# Mutating an antibody Fv against a DUF2188 domain-containing protein

Target, a DUF2188 domain-containing protein: MSNKERKIYHVTKDGDQWKVKSPSNQRASGRHEKKQQAIEQARDLAKSQDFSQVIVHGLDGRIQNEWTYGKDPYPPKG

Starting Fv: VH: QVQLVQSGSEVKKPGASVTVSCKASGYTVTNNAIHWVRQAPGQGLEWIGWIYLADDFVNYGQKFEDRVSMTRETSISTAYMELRSLRSDDTAVYYCLTYPVERDRLEDYWGQGTLVTVSS VL: DIQMTQSPSTLSASVGDRVTITCRASQTVNGELAWYQQKPGKAPNILIYKASNLANGVPARFSGGGSGTEFTLTISGLQPDDFATYYCQQEDSLPLTFGQGTKVEIK

The site comprised target strands bearing I8, H10, T12, K21, I55 and H57, together with P23 and the loop from G58 to I63. Antibody residues are marked HC (heavy chain) or LC (light chain), and unmarked residues are the target's. Numbering is sequential along each chain.

Initially, HC W50, HC Y52 and HC F57 of CDR-H2 lay against the strands, while HC H35, CDR-H3 and CDR-L3 met the loop. All structures and outcomes were computed predictions, with nothing measured in a laboratory.

## Round 1

HC F57T/Y99W with LC D92Y gave a predicted loss against the starting design. HC F57 had covered H10, T12, K21 and P23, HC Y99 had rested on R62, and LC D92 had grazed L59. The variant could not be placed reliably, leaving its contacts unknown.

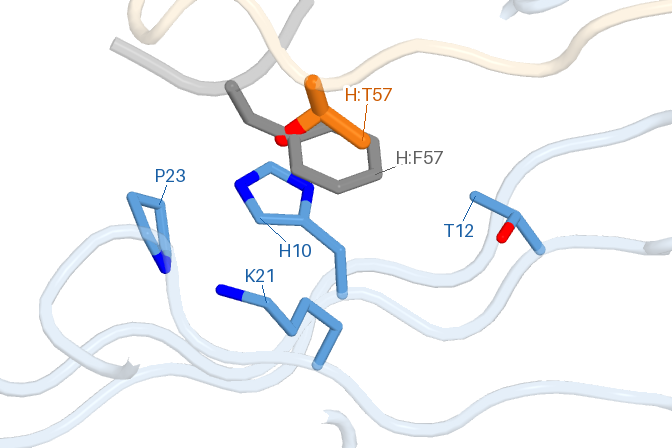
HC F57T beside target H10, T12, K21 and P23, with the old side chain gray, the new one orange and target residues blue. Only one of the repeated predictions is pictured each time, with dashes for its possible hydrogen bonds; the description keeps to bonds found in a majority of the models.

## Round 2

HC D56F/F57H was predicted to bind more weakly. HC D56 had only brushed P23, and the new binding geometry was uncertain. Both rounds so far had made HC 57 smaller and more polar, suggesting, without isolating it, a role for the phenyl ring.

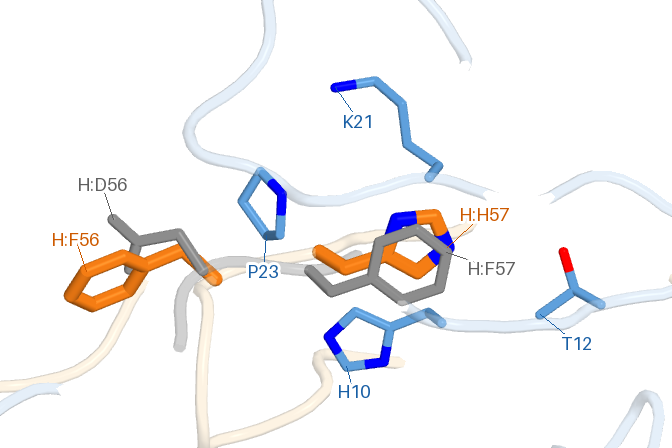
HC D56F/F57H laid onto the earlier pose, with target H10, T12, K21 and P23.

## Round 3

HC Y52F/V101I brought a predicted gain and became the incumbent, the best design so far. HC F52 kept the tyrosine's contacts with H10, I55, H57 and I63, while HC 101 lost a faint touch on I63. This partly hydrophobic patch may have suited a ring without a hydroxyl, though the contacts did not explain the gain.

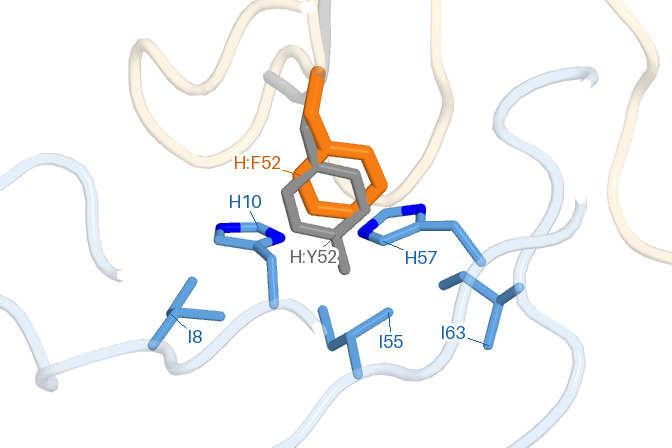
HC Y52F among target I8, H10, I55, H57 and I63.

## Round 4

HC D55R/D56N with LC D92N left predicted binding about level, and the incumbent stayed. HC D55 had packed against I8, H10 and P23 and hydrogen-bonded to H10. The Fv now sat differently: HC R55 formed salt bridges with E40 and D44, HC N56 had no stable contact, and LC N92 made a backbone hydrogen bond to target R31. Similar outcomes thus concealed different interfaces.

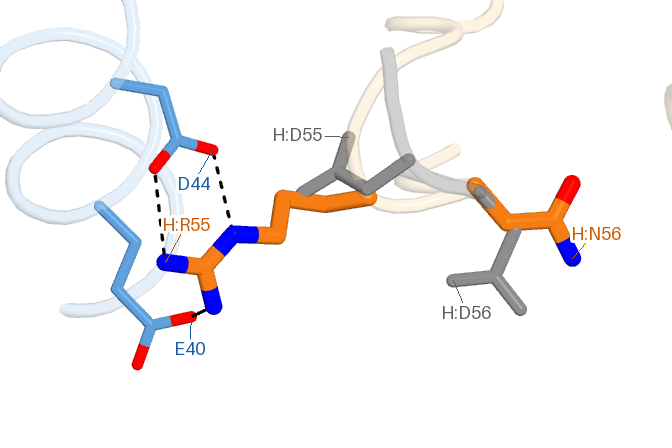
HC D55R/D56N with target E40 and D44, the old binder laid onto the new pose.

## Round 5

HC N31R was predicted to bind more tightly and was kept. The CDR-H1 asparagine had scarcely reached R6 and I63, whereas arginine lay against I63 and formed a salt bridge with E66. This lone mutation owned the gain, probably through its longer reach and positive charge.

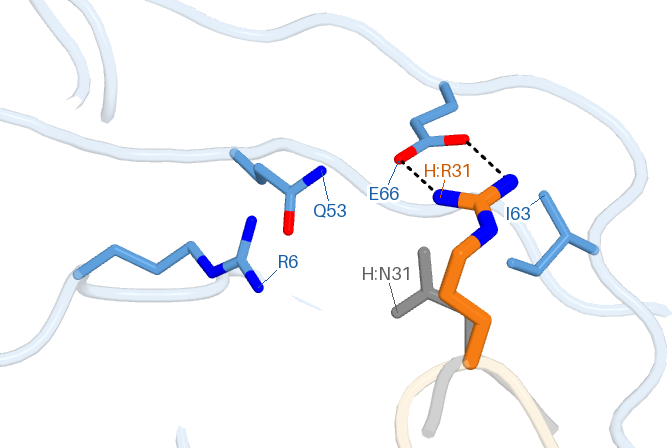
HC N31R with target R6, Q53, I63 and E66.

## Round 6

The predicted effect of HC P100L with LC S93N was positive, and both were carried forward. Neither residue at HC 100 steadily contacted the target, and LC 93 added only a light touch on G15 to that on L59.

Elsewhere, HC F57 gained H57, HC Y99 gained D60 as HC W50 lost it, and LC D92 acquired a backbone hydrogen bond to K13. The benefit may have been indirect, with the loops settling differently.

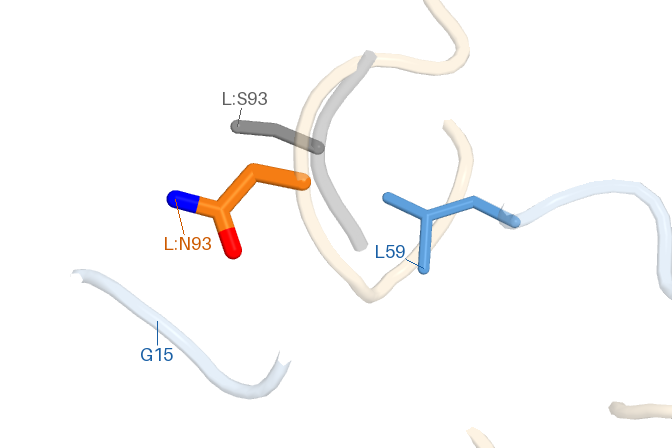
LC S93N near target G15 and L59.

## Round 7

HC A54W/D56L with LC N93T produced a large predicted loss. HC W54 pressed on R6 and I8, where alanine had just reached I8, and HC 56 still skimmed P23. LC 93 lost G15, HC F57 lost H57, and LC D92 lost its hydrogen bond to K13. The bulky indole may have displaced its neighbours, although the threonine could also have been responsible.

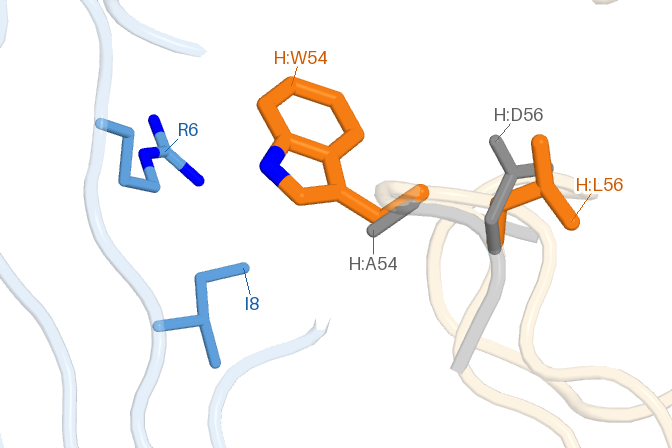
HC A54W/D56L with target R6 and I8.

## Round 8

HC A54L/E107R with LC E91L made a better predicted binder, the new incumbent. LC E91 had held a negative charge near D60; leucine packed there instead, plausibly relieving repulsion. HC L54 settled against I8, a hydrophobic pairing with less bulk than tryptophan. HC 107 had no lasting contact before or after. No single mutation could be credited.

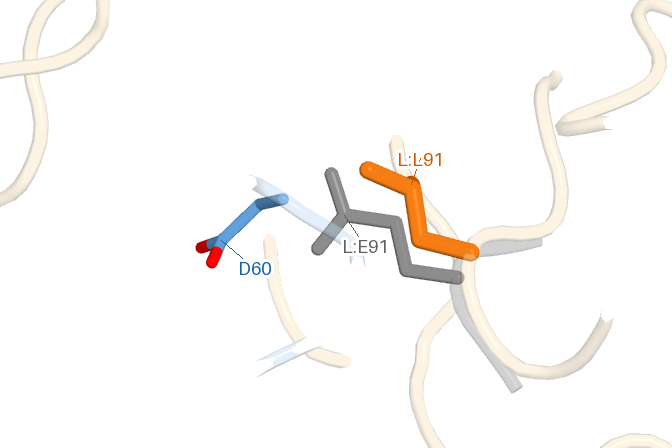
LC E91L beside target D60.

## Round 9

HC R31T/F52I/D55E was expected to be a far weaker binder. No dependable pose emerged. The mutations removed the arginine paired with E66 and the ring lying on H10, I55, H57 and I63, and lengthened the acid hydrogen-bonded to H10. Any of these could have been costly.

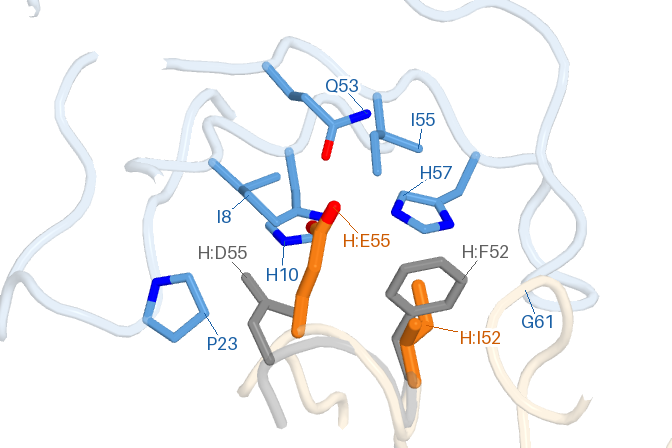
HC F52I/D55E laid onto the earlier pose, with target I8, H10, P23, I55 and H57.

## Round 10

HC T28N with LC D92Y/N93S had a negative predicted effect. LC D92 had held K13 through a salt bridge and a backbone hydrogen bond, but tyrosine merely grazed K13 and L59. LC 93 lost faint contacts with K13 and G15, and HC 28 remained unengaged. Losing the charge pair seemed the likeliest cause.

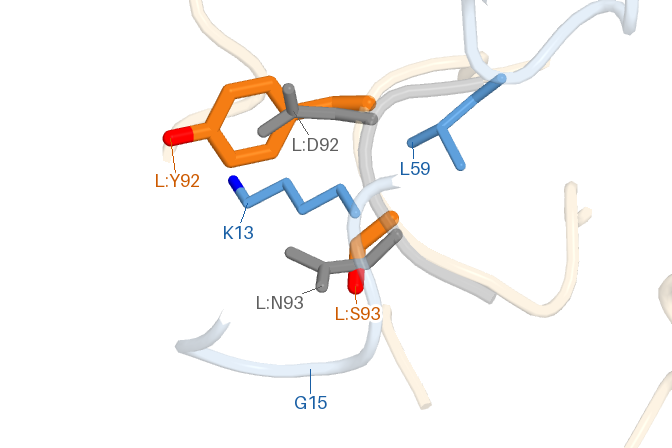
LC D92Y/N93S with target K13, G15 and L59.

## Round 11

HC L53P was predicted to be roughly neutral and was not kept. Neither leucine nor proline engaged the target from this CDR-H2 position, and packing against D60 simply passed from HC Y99 to HC W50.

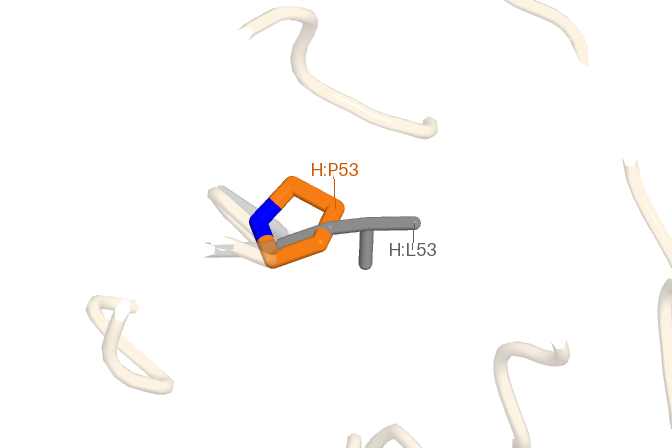
HC L53P, with no target residue close enough to draw.

## Round 12

HC D56G/F57S was a poorer predicted binder. Serine retained H10 and P23 but gave up T12, K21 and H57, while HC 56 still brushed P23. HC W50 picked up T12, apparently too little to replace the broad aromatic surface.

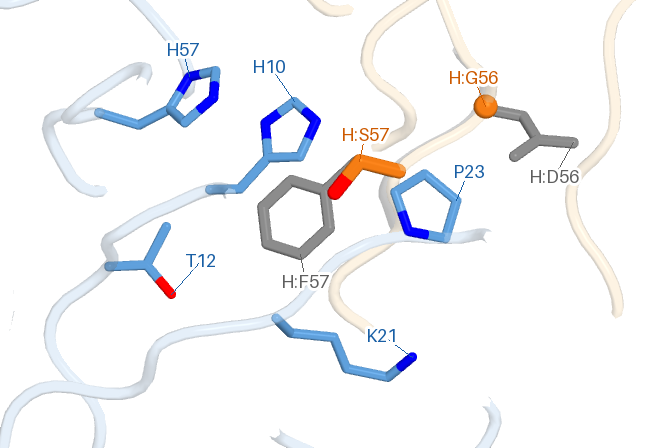
HC D56G/F57S with target H10, T12, K21, P23 and H57.

## Round 13

HC L53P/D56G/I101V was expected to be a stronger binder and became the incumbent. HC I101 had by then come to rest on R62, which the restored valine hardly reached. HC P53 made no steady contact, HC G56 still skimmed P23, HC F57 lost H57, and HC Y99 lost D60.

These thinner contacts did not explain the gain; proline and glycine may together have favoured a useful CDR-H2 shape. The presence of HC D56G here also pointed to HC F57S as the liability in round 12.

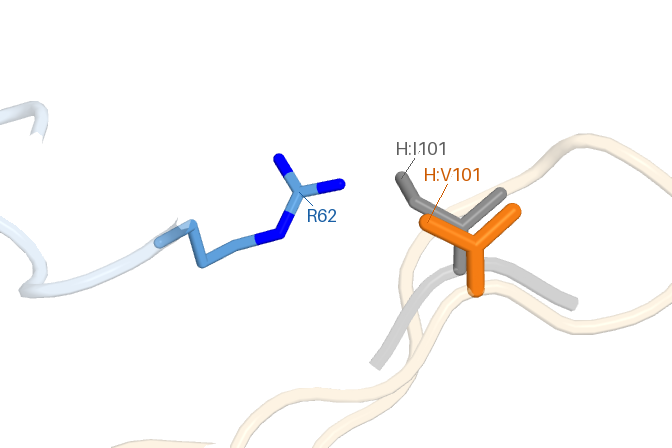
HC I101V beside target R62.

## Round 14

HC V29F/V101I with LC L91F made little predicted difference, so the incumbent stood. HC I101 regained R62, and HC Y99 added a backbone hydrogen bond to it. LC F91 met D60 as leucine had, and HC 29 stayed out of the interface. Extra contact with R62 brought no evident net benefit.

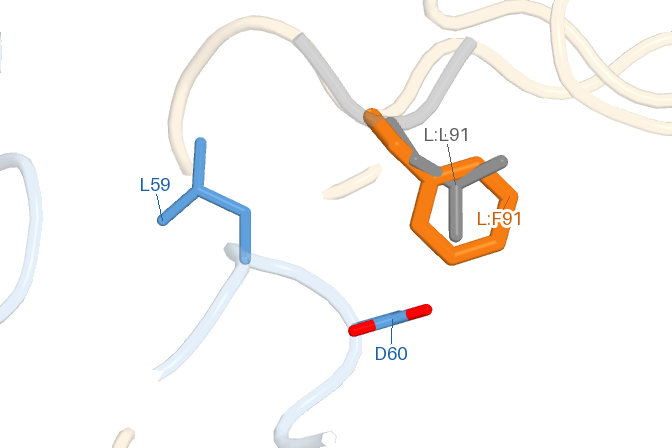
LC L91F with target L59 and D60.

## Round 15

HC W50L/G56A with LC N93A was predicted to bind far more weakly. Tryptophan had spanned T12, H57 and G61 and hydrogen-bonded to the L59 backbone. Leucine, smaller and lacking a side-chain donor, only grazed L59. HC A56 still brushed P23, LC 93 lost its touch on G15, and HC Y99 regained D60. The missing indole was the probable, though not isolated, cause.

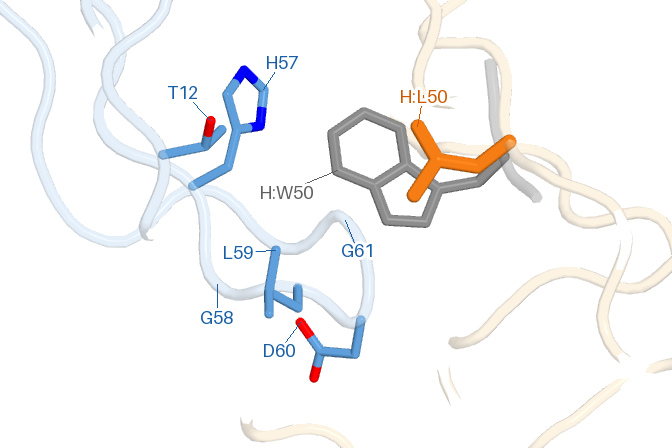
HC W50L with target T12 and H57 through G61.

## Round 16

HC A33S with LC V29I/L91F left predicted binding essentially unchanged and was not adopted. HC S33 kept alanine's packing on G61 and added a hydrogen bond to its backbone. LC F91 stayed on D60, LC 29 remained unengaged, and LC N93 closed onto G15. The new hydrogen bond may only have repaid the cost of shedding water.

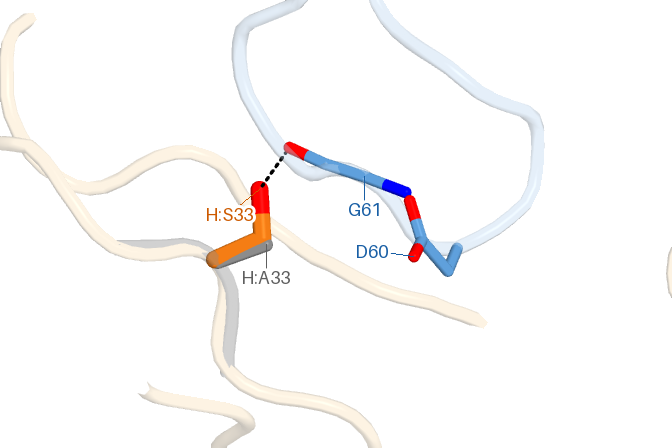
HC A33S beside target D60 and G61.

## The final design and the target's preferences

The round 13 design was the best overall, a far better predicted binder than the start, with a confidently modelled interface. It carried HC N31R/Y52F/L53P/A54L/D56G/P100L/E107R and LC E91L/S93N.

Final Fv: VH: QVQLVQSGSEVKKPGASVTVSCKASGYTVTRNAIHWVRQAPGQGLEWIGWIFPLDGFVNYGQKFEDRVSMTRETSISTAYMELRSLRSDDTAVYYCLTYLVERDRLRDYWGQGTLVTVSS VL: DIQMTQSPSTLSASVGDRVTITCRASQTVNGELAWYQQKPGKAPNILIYKASNLANGVPARFSGGGSGTEFTLTISGLQPDDFATYYCQQLDNLPLTFGQGTKVEIK

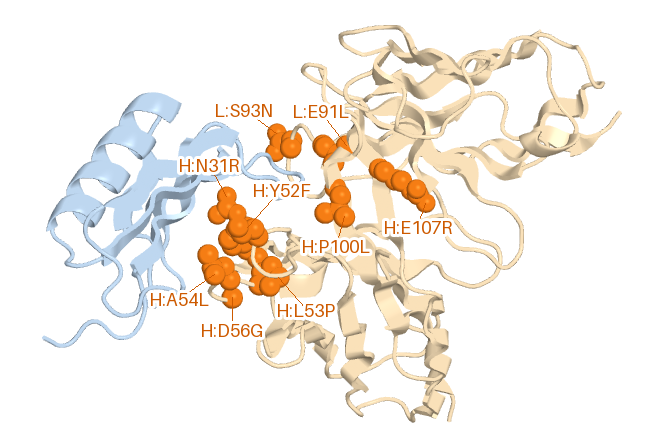
The final complex, with the target pale blue, the binder pale orange and side chains that differ from the start as orange spheres.

The predictions favoured an aromatic CDR-H2 across the strands: tryptophan at HC 50, also bonding to the L59 backbone, and phenylalanines at HC 52 and HC 57 around H10. Beside them, HC L54 covered I8 and HC D55 hydrogen-bonded to H10. Complementary charges were favoured too, with arginine at HC 31 for E66 and aspartate at LC 92 for K13.

The target loop was held mainly by nonpolar side chains: LC L94 and LC L96 on L59, LC L91 on D60, HC A33 on G61 and HC L106 on R62. HC H35 added a hydrogen bond to the D60 backbone.

Although most mutations came in groups, the predictions argued against shrinking the CDR-H2 aromatics, putting tryptophan at HC 54 or tyrosine at LC 92, and leaving an acid beside D60.